The binder covers a surface of bacterial lysine/ornithine N-monooxygenase made of several helices and the loops beside them, with exposed hydrophobic side chains lying among polar and charged ones. The binder itself is a 73-residue minibinder with three helices. All structures and binding outcomes here come from a model, and none has been measured.

Target sequence: MIADKGRWRARAVLSTTGTWRHPFIPAYPGATDFKGQQIHSANYVSADEFAGQRVAIVGGGNSGAQILAEVSTVAETVWVTPQPPIFLADDVDGHVLFQRATARALGKDDGSPAGGLGDIVMVPPVKDARDRGALGSVRPFSRFHAQGVIWQDGTSSDLDAVIWCTGFRPALDHLRDLDVVTPDGQVEVKDGQSLKQPRLWLAGYGNWTGAASATLLGAGRTARDIIPRLVESLR

Starting binder: MISLKDMFILIEEAFKEMTLDNSFSLALEVKEFIIEQKRKGYTEEQFQKALKKAEEVFEKQFNKVFSGKNRFR

Each candidate is made from the incumbent, meaning the best design so far, and is compared with it. Replacements are always in the binder.

The first candidate is F15W/F33D. In the starting binder, F15 on helix 1 only grazes target F98, while F33 on helix 2 rests against target A212. Predicted affinity is lower, so the start remains the incumbent. W15 now lies against F98, and D33 hydrogen bonds to target T215 and touches target L217. A bulkier ring or a carboxylate beside a leucine could be costly, but the pair does not separate these possibilities.

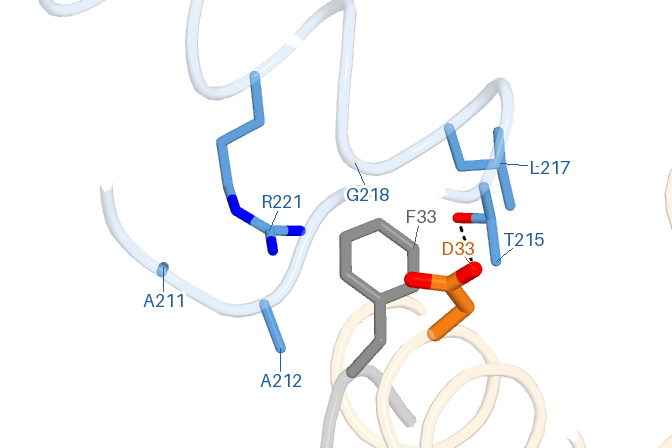
F33D is shown with the old side chain in gray, the new one in orange and target residues, including A212, T215 and L217, in blue. Throughout, dashed lines are the polar contacts of just the one model drawn; the text goes by what most predictions agree on, which may be fewer bonds.

Next comes D21E/S67Y. Binder D21, in a loop, hydrogen bonds to the backbone of target N62 and S63 and to the S63 side chain. Binder S67, on helix 3, has no consistent partner. This pair has higher predicted affinity and becomes the incumbent. E21 keeps the bonds to S63 but loses the one to N62, and Y67 lies against target V123 and P124. An aromatic ring covering that nonpolar patch is a plausible source of the gain, though neither replacement is tested alone.

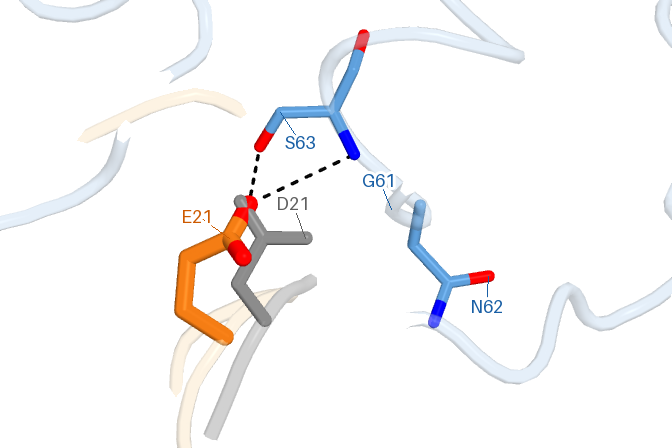
D21E is shown beside target G61, N62 and S63.

F62L/F72V changes two aromatic residues. Binder F62 on helix 3 contacts target D93, G94, L97 and V121, and F72 in the binder's tail sits among target Y44, S63, Q66 and I67. Predicted affinity is much lower, and both phenylalanines stay. L62 reaches only G94, and V72 has no stable contact. Binder R73 picks up Y44 and a salt bridge to target E70, evidently without compensating. The smaller side chains probably leave both sites underfilled, although the share of each in the loss is unknown.

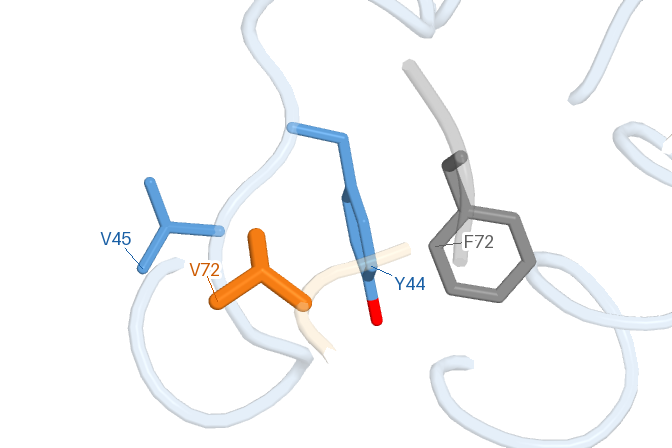
F72V is shown near target Y44 and V45, with the old binder laid onto the new pose.

E29L replaces a helix 2 glutamate that only brushes target N207, A211, A212 and S213. Predicted affinity is about the same, so E29 stays. The leucine meets target L217 and the binder shifts its position, which may offset any benefit of the hydrophobic contact.

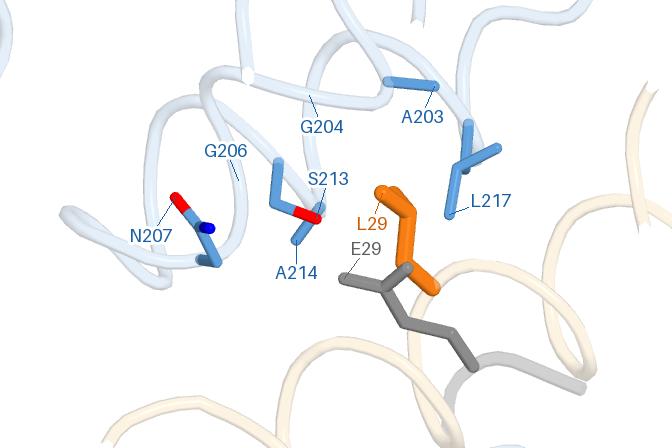
E29L is shown with target N207, S213, A214 and L217.

F33V removes a ring that, in the incumbent, lies against target A212 and R221. The result is a tie in predicted affinity, and the incumbent holds. V33 touches target L217, again with a shift of the binder. A large aromatic side chain appears to be dispensable here.

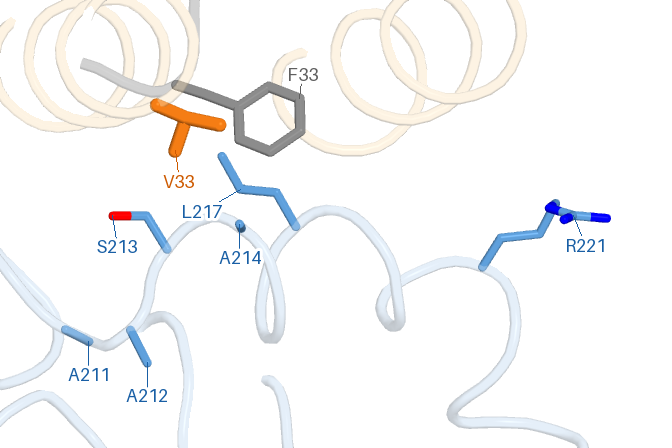
F33V is shown among target A212, L217 and R221.

In the tail, R71N replaces an arginine that hydrogen bonds to target Q66 and forms a salt bridge with target E70. Predicted affinity hardly moves, and R71 is retained. Asparagine preserves the Q66 bond without the salt bridge. That ion pair seems to contribute little, as is common when water competes for surface charges.

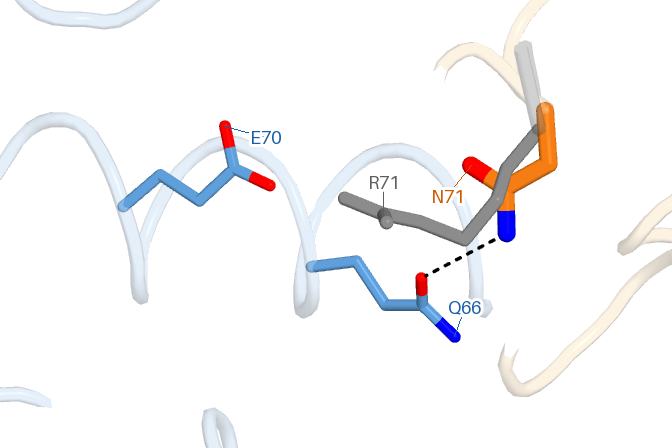
R71N is shown with target Q66 and E70.

F33R puts a positive charge in place of the ring contacting target A212 and R221. With predicted affinity essentially level, the replacement is not kept. R33 lies along target L217 and R221, bringing two positive charges close together. Contact through its aliphatic stem may balance the repulsion, or this position may simply matter little.

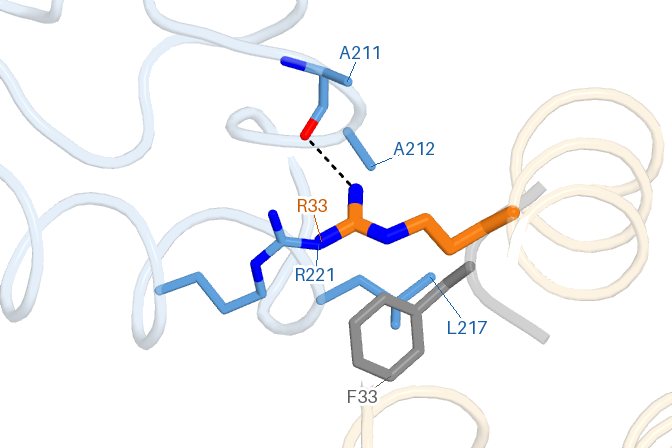
F33R is shown near target A211, A212, L217 and R221.

On helix 3, E59V replaces a glutamate that both touches and hydrogen bonds to target H95. Here predicted affinity is higher, and V59 is carried forward. Valine gives up the hydrogen bond but stays against H95. The contacts alone do not explain the gain. One possibility is that a nonpolar side chain covers the histidine without the cost of stripping water from a carboxylate.

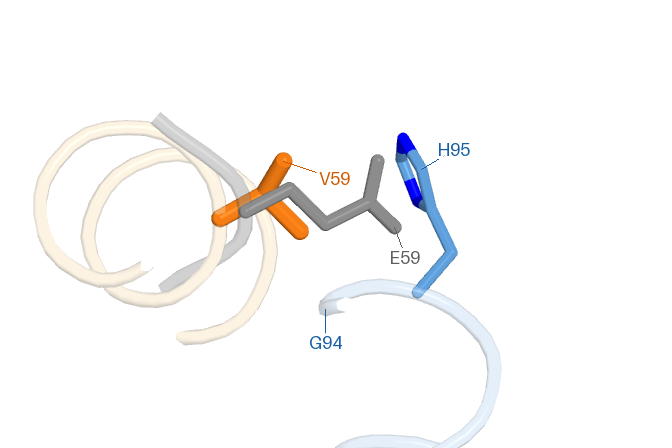
E59V is shown against target G94 and H95.

K31V changes a helix 2 lysine that lies against target F98 and T102 and hydrogen bonds to the latter. The candidate takes over as incumbent, with higher predicted affinity. V31 loses the hydrogen bond, keeps both neighbors and adds target A105. This face of the target helix is largely nonpolar, so a compact hydrophobic group probably suits it better than a long, flexible, charged one.

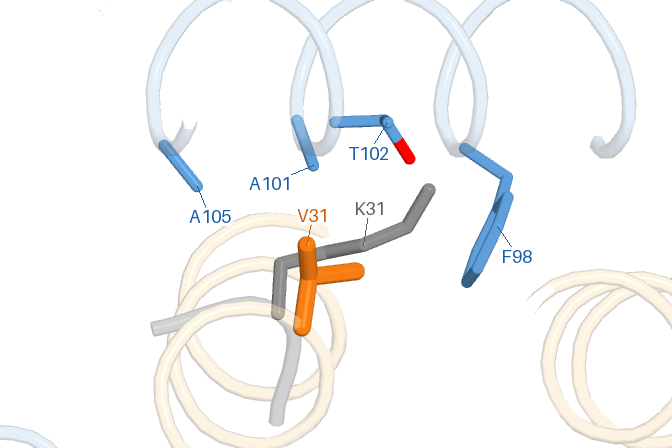
K31V is shown with target F98, A101, T102 and A105.

Further along helix 2, E36H replaces the salt bridge partner of target R221. There is no clear change in predicted affinity, and E36 remains. Histidine finds no lasting contact, and binder A14 loses touch with target L217. Neither lost interaction appears to carry much weight.

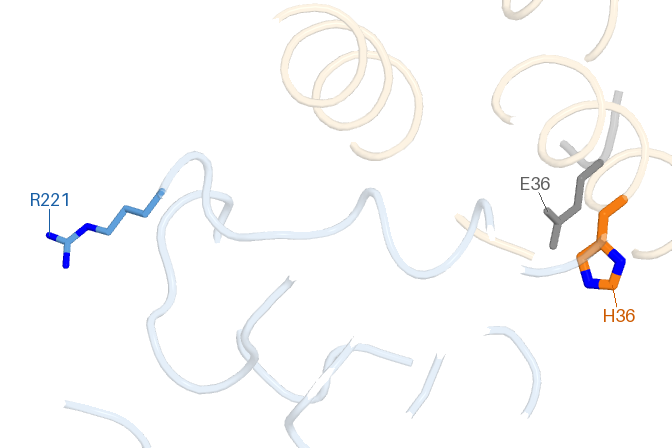
E36H is shown beside target R221.

L26S swaps a helix 2 leucine resting on target T215 for a small polar residue. Predicted affinity is comparable, leaving the incumbent in place. Serine only skims T215, which suggests that the leucine's contact is a minor part of the interface.

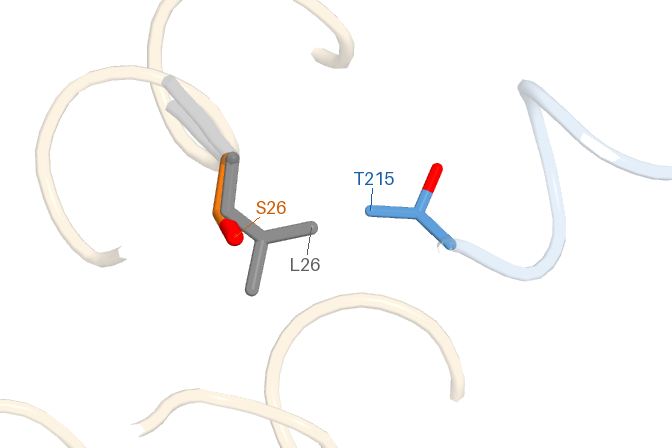
L26S is shown next to target T215.

E21D/F33A restores the starting aspartate in the loop and trims position 33 to a methyl group. In the incumbent, E21 hydrogen bonds to target S63, and F33 now leans on target L217 and R221. Predicted affinity stays about level, and neither replacement is adopted. D21 regains the bond to the backbone of target N62, while A33 still reaches L217. Unless the two effects cancel, either acid serves at position 21, which points indirectly to Y67 as the useful half of D21E/S67Y.

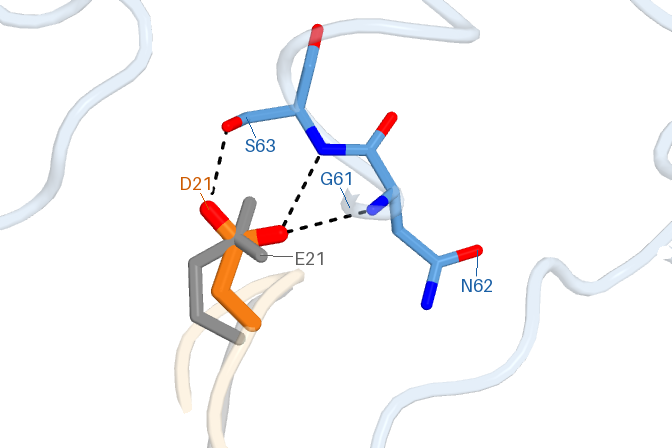
E21D is shown with target G61, N62 and S63.

F58W enlarges a helix 3 ring that sits on target G94, L97 and F98. The two designs are similar in predicted affinity, so F58 stays. Tryptophan touches the same residues. Elsewhere, binder E32 gains contact with target A105, while binder L20 loses its backbone hydrogen bond to target N62 and binder F62 parts from target D93. The larger ring seems to be accommodated through small adjustments with no net benefit.

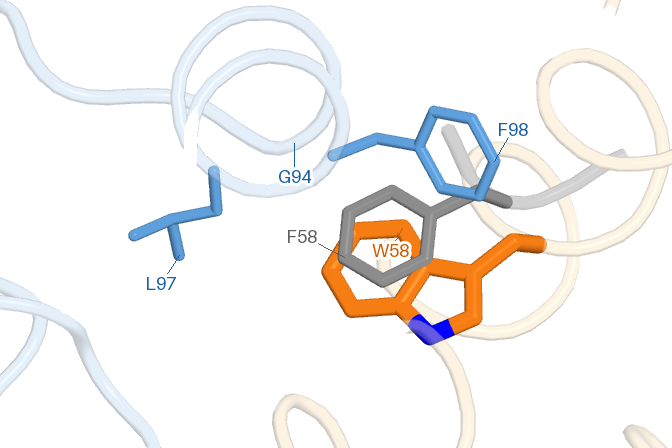
F58W is shown over target G94, L97 and F98.

E36Q exchanges the glutamate paired with target R221 for a neutral amide of similar size. This leaves predicted affinity roughly unchanged, and the incumbent stands. Q36 makes no persistent contact. Together with E36H, it suggests that the salt bridge is optional.

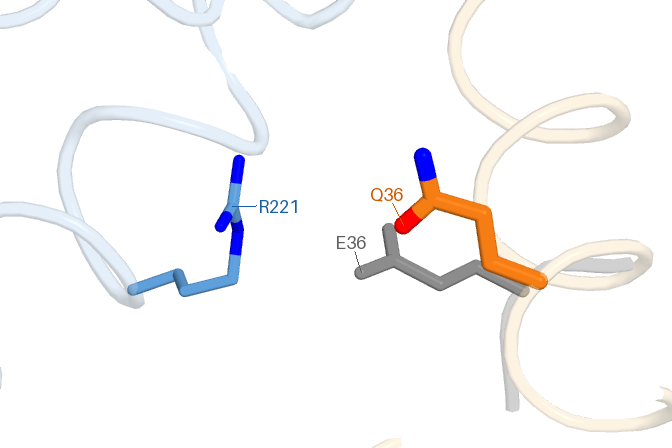
E36Q is shown near target R221.

On helix 1, E13V shortens a side chain that touches target L216. No real difference in predicted affinity follows, and E13 is kept. The valine has no regular contact with the target. Unlike the valines at binder positions 31 and 59, it apparently has no surface within reach to cover.

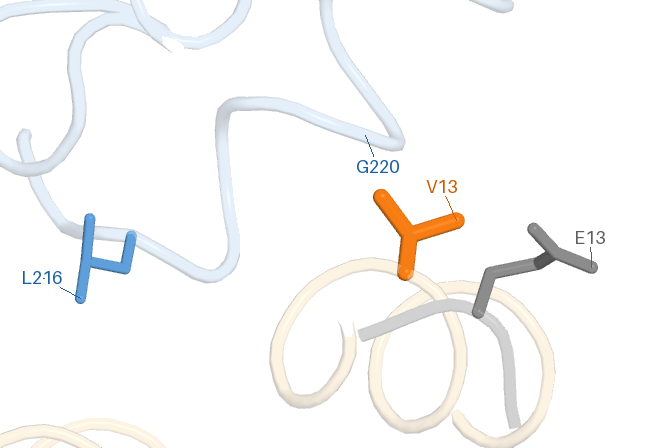
E13V is shown with target L216 and G220.

E29Y places an aromatic ring where the glutamate lightly touches target N207, S213 and T215. Predicted affinity is much as before, so the tyrosine is not carried forward. Y29 settles against target W208, A212 and T215. Meanwhile binder A14 leaves target L217, binder F66 loses a backbone hydrogen bond to target Q66, and binder F72 leaves target S41. The local gains may be offset by these losses.

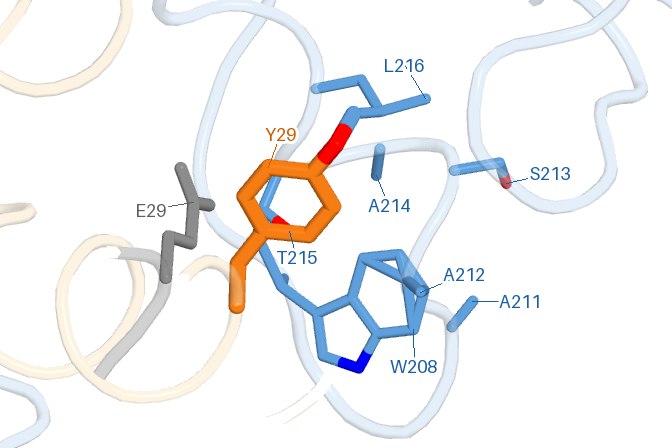
E29Y is shown among target W208, A212, S213 and T215.

R71K keeps the positive charge of the arginine that engages target Q66 and E70 but changes its shape. The incumbent stays, as predicted affinity is about equal. Lysine lies against Q66 and hydrogen bonds to it, with no salt bridge to E70. As with asparagine, the ion pair seems expendable. All three residues bond to Q66, so the value of that bond is untested.

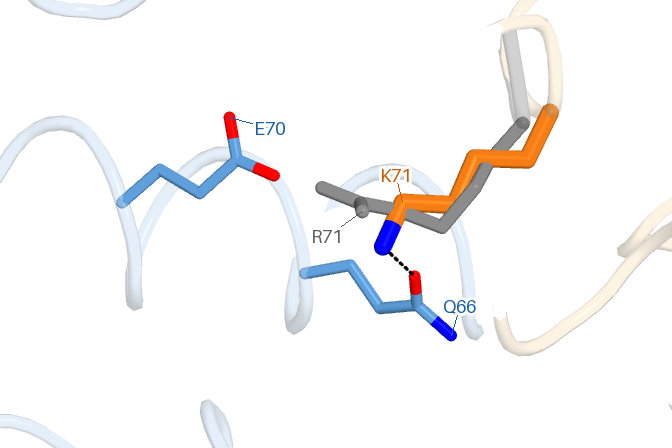
R71K is shown beside target Q66 and E70.

E29F puts a wholly nonpolar ring at the position that grazes target N207, S213 and T215. Predicted affinity is neither clearly higher nor lower, and E29 remains. F29 contacts target L216 and L217, while the binder's A14 contact and F66 backbone bond disappear as they do with tyrosine. Leucine, tyrosine and phenylalanine all find partners from this position, so added contact here appears insufficient to improve the design.

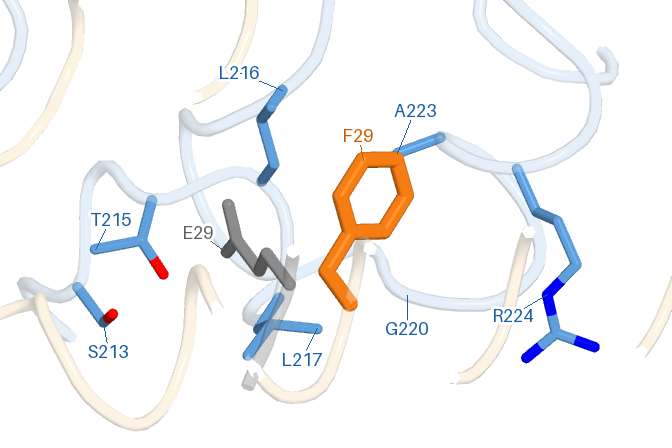
E29F is shown with target S213, T215, L216 and L217.

The best design overall carries D21E/K31V/E59V/S67Y. Its predicted affinity is much higher than that of the start, and its interface is modelled with confidence.

Final binder: MISLKDMFILIEEAFKEMTLENSFSLALEVVEFIIEQKRKGYTEEQFQKALKKAEEVFVKQFNKVFYGKNRFR

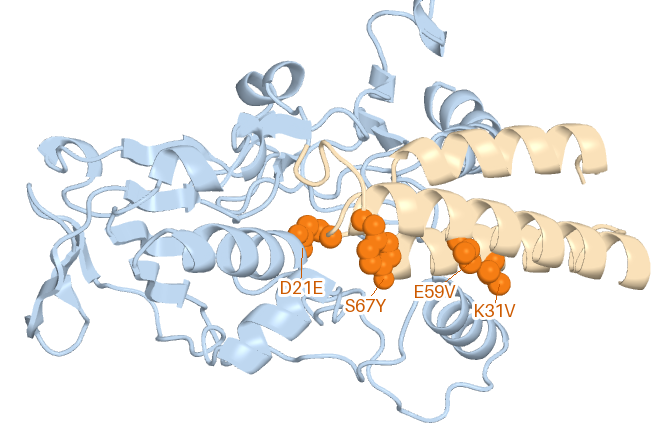
The whole final complex is shown with the target in pale blue, the binder in pale orange and the side chains that differ from the start as orange spheres.

Against this target, the predictions favor hydrophobic coverage of the helix running from G94 to L106. Valines at binder positions 31 and 59 do better than the charged residues they replace, even at the cost of hydrogen bonds. Binder F24, L28, I35 and F58 line the same helix, and position 58 also accepts tryptophan. Large aromatic side chains are favored in the binder's F62 and F72 pair, and probably at position 67, where tyrosine covers target V123 and P124. At binder position 21, either aspartate or glutamate supplies hydrogen bonds to target S63.

The predictions are largely indifferent to the single replacements tried at binder positions 13, 26, 29 and 33, which face the region around target T215 and L217, and to the salt bridges from binder positions 36 and 71. They argue most strongly against shrinking F62 and F72 together, and also against combining a tryptophan at binder position 15 with an aspartate at 33.